The target is a T9SS C-terminal target domain-containing protein from Ignavibacteria: MNSIFQWFEGGLAVDDENSFAVNDYKLSQNYPNPFNPVTVISYQVPVKGFITLKVYDIIGREVQTLVNEEKAAGKYEIHFDASSLSSGVYFYKILSENYSDIKKMVFLK

The starting design is an 89-residue minibinder: SNEEVEVTLKVTQKGKEFTFNLPVPKDMTQEDKEDVILDLFKQVFKANENLPEPEKLSKEEVQEMFLKALALLLKVFAKLEKEAKEKNQ

Predicted complex (target, then binder):
């Protein structure tokens, strides 16, 4: 009986990566970067809410909307295909009611 | 030794004056330039986010403000690159 409790307590300690319960917003650096022509953009949402994720060129022109909807709490990955775009630097921006972040990615065709 | 200068950019959009302060390396790589432009982009969006709702800029006005500030920043980059080249000669 004692070893069963110890095993369960060990399992609870492993919940430090409880990304299952996602504790904060995050916009991750895309991978690969530089990329050609597809990259993965990852983000986290800690509570249900409306999310936008948009791509801009280096002169600030909006070139694509990747997310524009309500998302449940969780971790997400978006495949971004730049095959119709010019090689260059792009920015991607996440926006919610309580969080925003912007990162840089480099498309090398 | 990547010495920096503090750059102040001032632009007017929709009758309001906006000021952006950026640390800029004197001896810039292309990646340094891209990162400074990203910093400016972040500051422009933050400036609009901080406006009261009736004063919010449209996305077109935000892009226009960014382009004005970017044009000034590119002039700064050209000046600093010229100064760096003259030092190396």
């Amino acid at each position: 009986m004692n070893s069963i409790f110890q095993w369960f307590e060990g399992g609870l300690a492993v919940d430090d990566e409880n990304s299952f319960a996602v504790n904060d917003y995050k916009l991750s650096q895309n991978y690969p970067n530089p990329f050609n022509p597809v990259t993965v953009i990852s983000y986290q949402v800690p509570v249900k809410g409306f999310i936008t994720l948009k791509v801009y060129d280096i002169i600030g022109r909006e070139v694509q909307t990747l997310v524009n909807e309500e998302k449940a709490a969780g971790k997400y990955e978006i495949h971004f295909d730049a095959s119709s775009l010019s090689s260059g630097v792009y920015f991607y921006k996440i926006l919610s009611e309580n969080y925003s972040d912007i990162k840089k990615m480099v498309f090398l065709k | 030794s990547n010495e920096e200068v503090e750059v102040t950019l001032k632009v007017t959009q929709k009758g309001k004056e906006f000021t952006f302060n950026l640390p800029v390396p004197k001896d810039m790589t292309q990646e340094d330039k891209e990162d400074v432009i990203l910093d400016l982009f972040k500051q422009v969006f933050k400036a609009n986010e901080n406006l009261p709702e009736p004063e919010k800029l449209s996305k077109e006005e935000v892009q226009e403000m960014f382009l004005k500030a970017l044009a000034l920043l590119l002039k700064v980059f050209a000046k600093l690159e010229k100064e760096a080249k003259e030092k190396n000669q």

The site spans target strand residues Y56, V89, F91, K93, L95, S100 and I102 to K104, plus the loop from I58 to E62. Binder helix 1 lies mainly against the strands, and helix 2 against the loop. All structures and binding outcomes here are computed, not measured.

Problem: Can you tell whether E to R at position 31, I to L at 37 and F to N at 41, all in helix 1, gain or lose affinity relative to the starting design?

Solution: Predicted affinity falls sharply, and no reliable pose emerges. Binder E31 only grazes target K104, but I37 touches I58 and F91, and F41 meets Y56, G60, F91 and I102. Small, polar asparagine probably leaves that hydrophobic patch uncovered, though the edits are not separated.

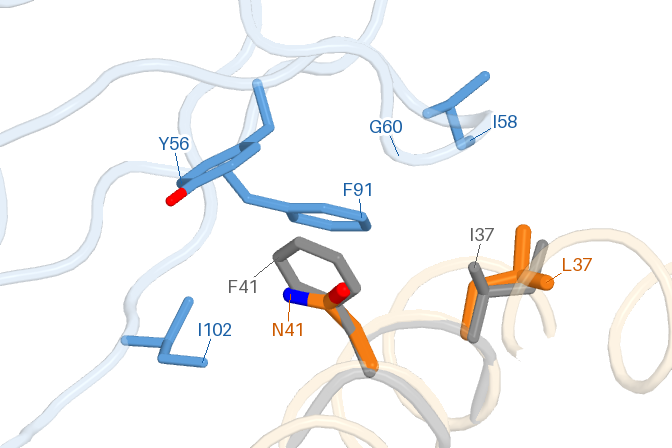
Binder edits F41N and I37L beside target Y56, I58, F91 and I102, with old side chains gray, new ones orange and target residues blue. These views use one predicted model apiece and draw its polar contacts as dashes; some don't hold up in repeat predictions, and the text doesn't count them.

Problem: Should K to E at position 59 and L to Y at 70, in helix 2, go into the design?

Solution: They are optional and are left out; predicted binding is about level. Binder K59 pairs with target E62 but sits near K54, and glutamate reverses this, plausibly an even trade. Y70 touches target I59 as leucine did, and binder Q63 gains a hydrogen bond to the I59 backbone.

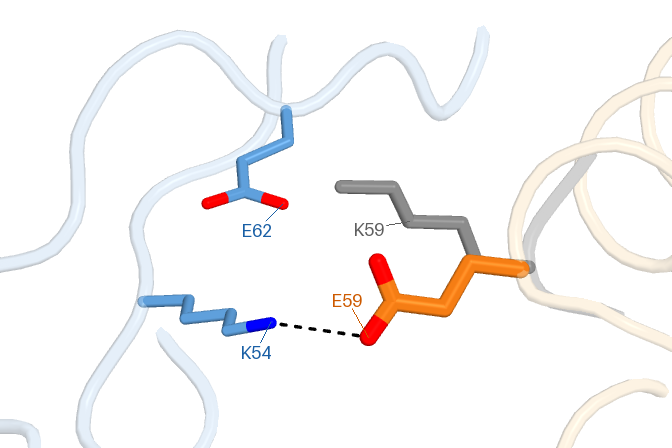
Binder edit K59E beside target K54 and E62.

Problem: Assume E to P at position 34 is introduced. Is binding predicted to drop?

Solution: Yes, steeply, leaving no dependable pose. Binder E34 rests against target V89 and forms a salt bridge with K104. Proline lacks the charge and may also distort helix 1.

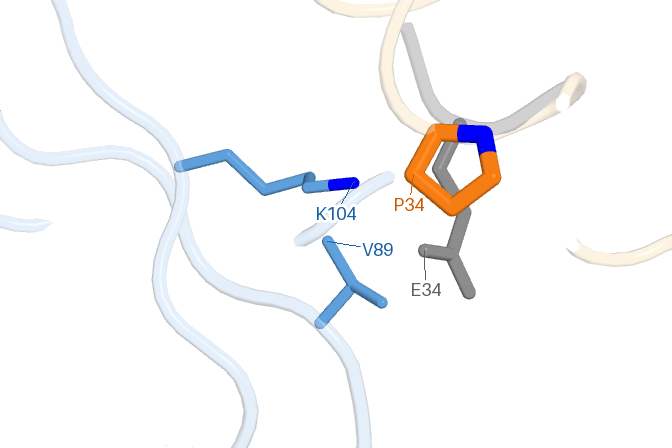
Binder edit E34P beside target V89 and K104.

Problem: With D to E at position 35, I to K at 37 and L to E at 38, would the binder hold on more firmly?

Solution: No, far less firmly in the prediction, which cannot place it reliably. Binder D35 pairs with target K104, while I37 and L38 cover I58, F91 and I102. Burying two new charges against these nonpolar residues is the likely cost.

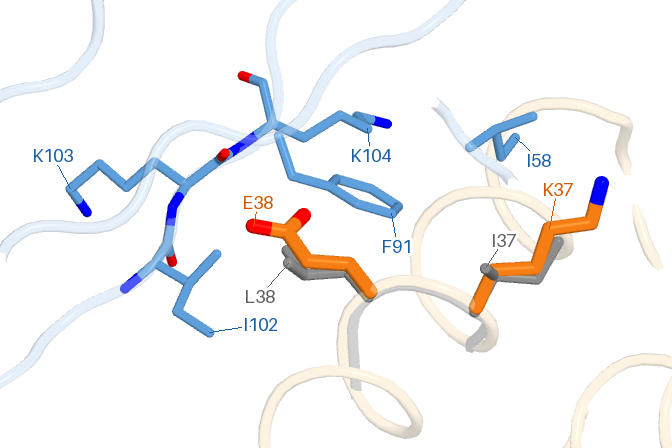
Binder edits L38E and I37K beside target I58, F91 and I102.

Problem: Would a variant with E to R at position 34, Q to E at 63 and L to I at 70 outcompete the best design so far?

Solution: No, it is predicted to lose heavily, with no settled pose. Arginine puts a positive charge where binder E34 paired with target K104, suggesting repulsion. The other edits may contribute, since Q63 lies against target G60 and R61, and L70 against I59.

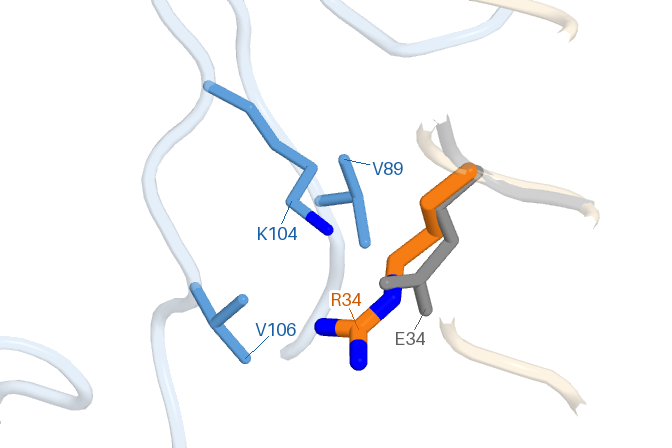
Binder edit E34R beside target V89, K104 and V106.

Problem: Does E to K at position 34 with F to S at 66 gain or lose affinity?

Solution: It loses much of its predicted affinity, and the pose is uncertain. Lysine again reverses the charge facing target K104, while serine removes the helix 2 ring covering target I59 and G60. Either could be responsible.

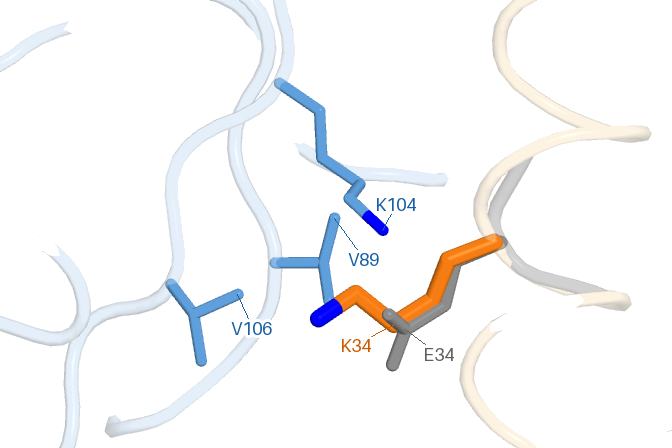
Binder edit E34K beside target V89, K104 and V106.

Problem: Should T to S at position 29, in a binder loop, be adopted?

Solution: It is optional and is not kept; modelled binding seems unaffected. Neither side chain makes lasting contact with the target.

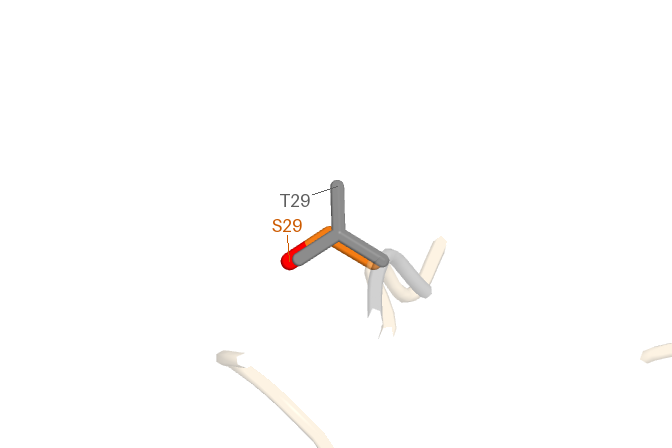
Binder edit T29S, with no target residue close enough to draw.

Problem: Assume E to K at position 34, D to S at 35 and F to M at 41. Is binding predicted to drop?

Solution: Yes, greatly, and no trustworthy pose remains. Both acidic partners of target K104 disappear, and flexible methionine replaces the flat ring against Y56 and F91. These losses probably compound.

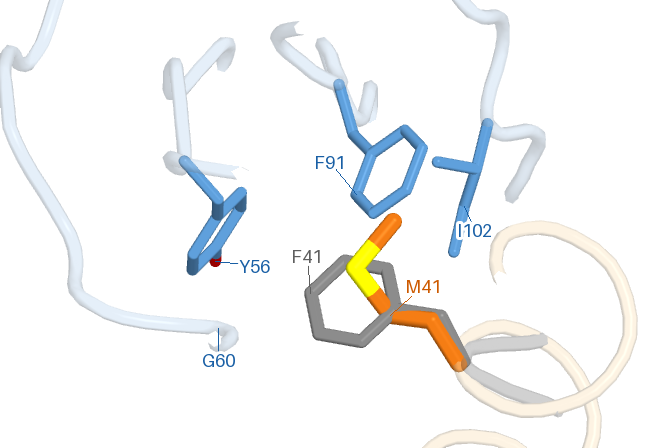
Binder edit F41M beside target Y56, G60, F91 and I102.

Problem: Would E to A at position 31, F to W at 41 and E to D at 49 give a firmer hold?

Solution: No, the predicted hold is far weaker, without a reliable pose. Binder E31 and E49 merely brush target K104 and S100, so suspicion falls on tryptophan, which may be too bulky for the space F41 fills.

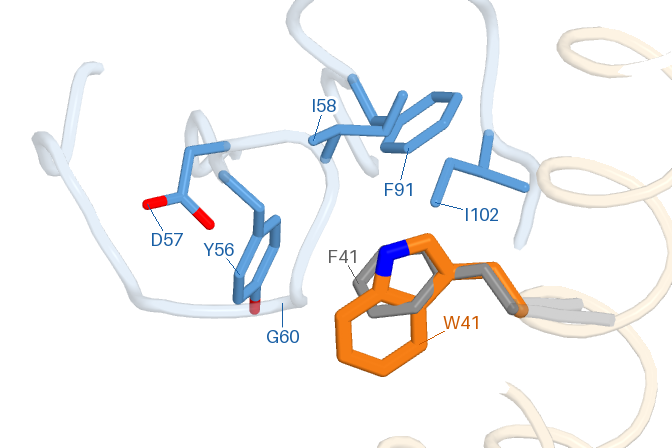
Binder edit F41W beside target Y56, I58, F91 and I102.

Problem: Would F to Y at position 66 with L to A at 67 outcompete the best design so far?

Solution: Yes, it is predicted to, and both edits are carried forward. Binder Y66 keeps the ring against target I59 and G60, adds contact with I58 and hydrogen-bonds to its backbone. A67 scarcely reaches I59, which leucine packed against, and binder F41 loses contact with G60. The new bond plausibly outweighs these losses, though neither edit is tested alone.

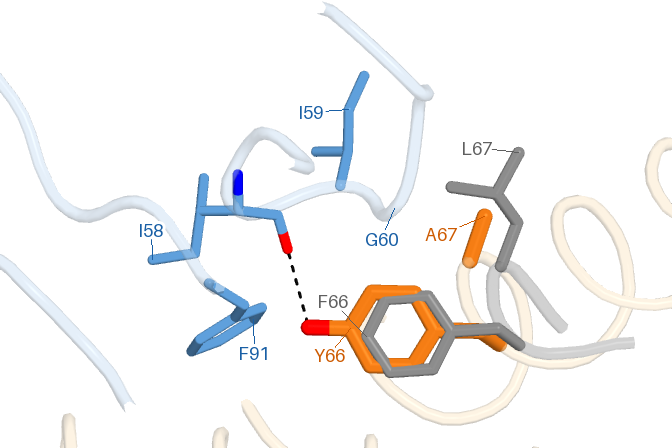
Binder edits F66Y and L67A beside target I58, I59, G60 and F91.

Problem: Does F to H at position 45, in helix 1, gain or lose affinity?

Solution: It gains predicted affinity and becomes the best design so far. Histidine retains phenylalanine's contacts with target Y56 and K93, reaches I102 and hydrogen-bonds to K93. Binder E49 also gains a salt bridge with K93 and a hydrogen bond to S100. A polar ring seems to suit this charged edge of the patch.

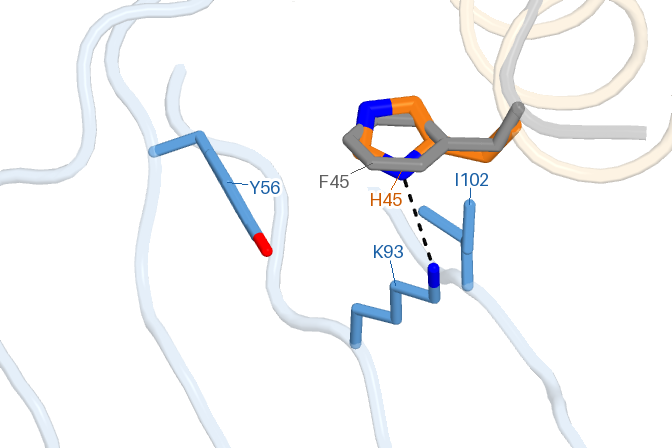
Binder edit F45H beside target Y56, K93 and I102.

Problem: Should L to K at position 38, F to Y at 41 and Y to N at 66 go in?

Solution: No, they severely undermine predicted binding and leave the pose unresolved. Lysine brings charge to where binder L38 meets target F91, tyrosine adds a hydroxyl in the hydrophobic patch, and asparagine removes the ring against the loop. Any could matter.

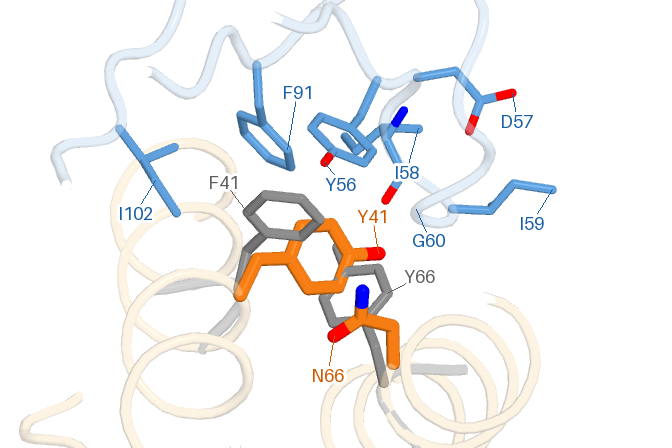
Binder edits F41Y and Y66N beside target Y56, I58, I59, F91 and I102.

Problem: Assume M to P at position 28, in a binder loop. Is binding predicted to drop?

Solution: No, it is predicted to stay level, and the edit is set aside. Neither residue steadily engages the target, and the loop apparently accommodates proline.

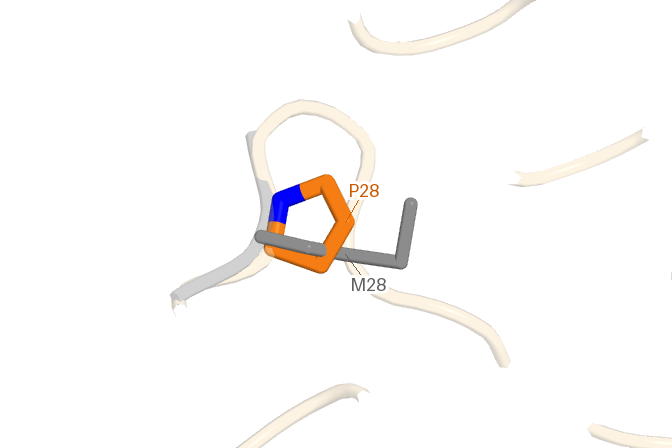
Binder edit M28P, with no target residue close enough to draw.

Problem: With F to W at position 41 alone, would the binder hold on more firmly?

Solution: No, predicted binding collapses, along with any clear pose. Binder F41 sits against target Y56, F91 and I102. Tryptophan is also aromatic and hydrophobic, so size or shape is the likely obstacle.

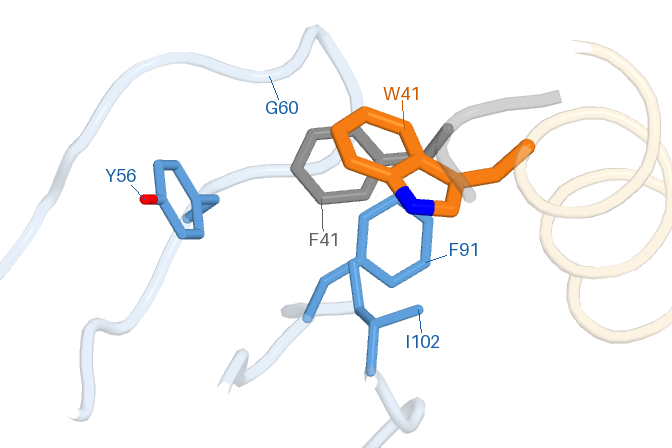
Binder edit F41W beside target Y56, G60, F91 and I102.

Problem: Would P to K at position 23, in strand 2, with E to K at 60 and L to K at 72, in helix 2, outcompete the best design so far?

Solution: Yes, according to the prediction, and all three are kept. None of these positions steadily touches the target before or after. Binder K59 newly packs against target E62, but the contacts do not really explain the gain.

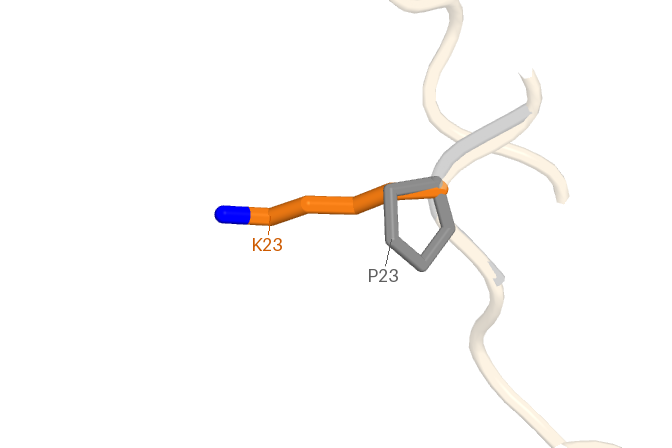
Binder edit P23K, with no target residue close enough to draw.

Problem: Does H to F at position 45 gain or lose affinity?

Solution: It loses predicted affinity, so histidine stays. Phenylalanine still touches target Y56 and K93 but gives up the hydrogen bond and the I102 contact. Binder E49 loses its bonds to K93 and S100, and binder K59 sits near the like-charged target K54. This supports the inference that H45 organizes a polar network.

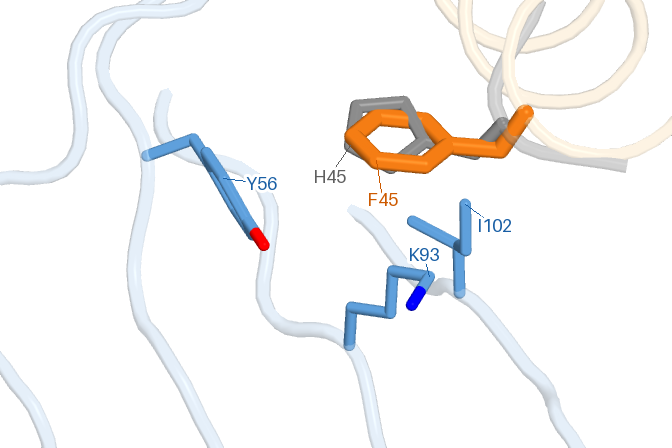
Binder edit H45F beside target Y56, K93 and I102.

The best design overall carries K23, H45, K60, Y66, A67 and K72, and is predicted to bind far better than the start: SNEEVEVTLKVTQKGKEFTFNLKVPKDMTQEDKEDVILDLFKQVHKANENLPEPEKLSKKEVQEMYAKALAKLLKVFAKLEKEAKEKNQ

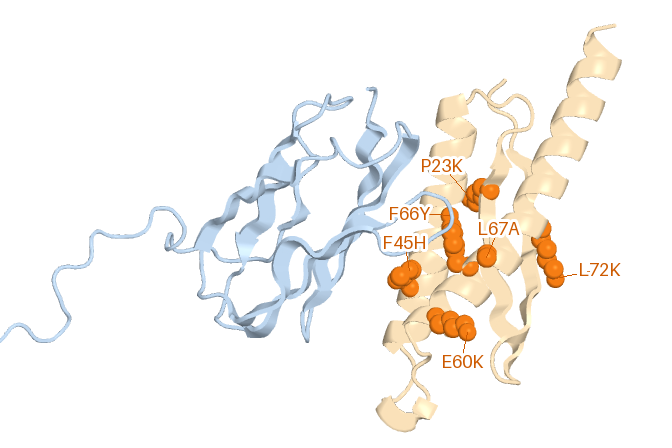
The final complex, with the target pale blue, the binder pale orange and side chains differing from the start as orange spheres.

For this target, the predictions favor a hydrophobic center with matched polar edges. Binder F41, supported by I37 and L38, covers target Y56, I58, F91 and I102. Acidic residues at binder positions 34 and 35 meet target K104, while H45 and E49 engage K93. Along the target loop, binder Y66 and Q63 supply both packing and backbone hydrogen bonds.

The predictions argue against proline at binder position 34, tryptophan at 41 and a return to phenylalanine at 45. On the weaker evidence of combined edits, they also disfavor positive charge at 34, charges at 37 and 38, other replacements at 41 and small polar residues at 66.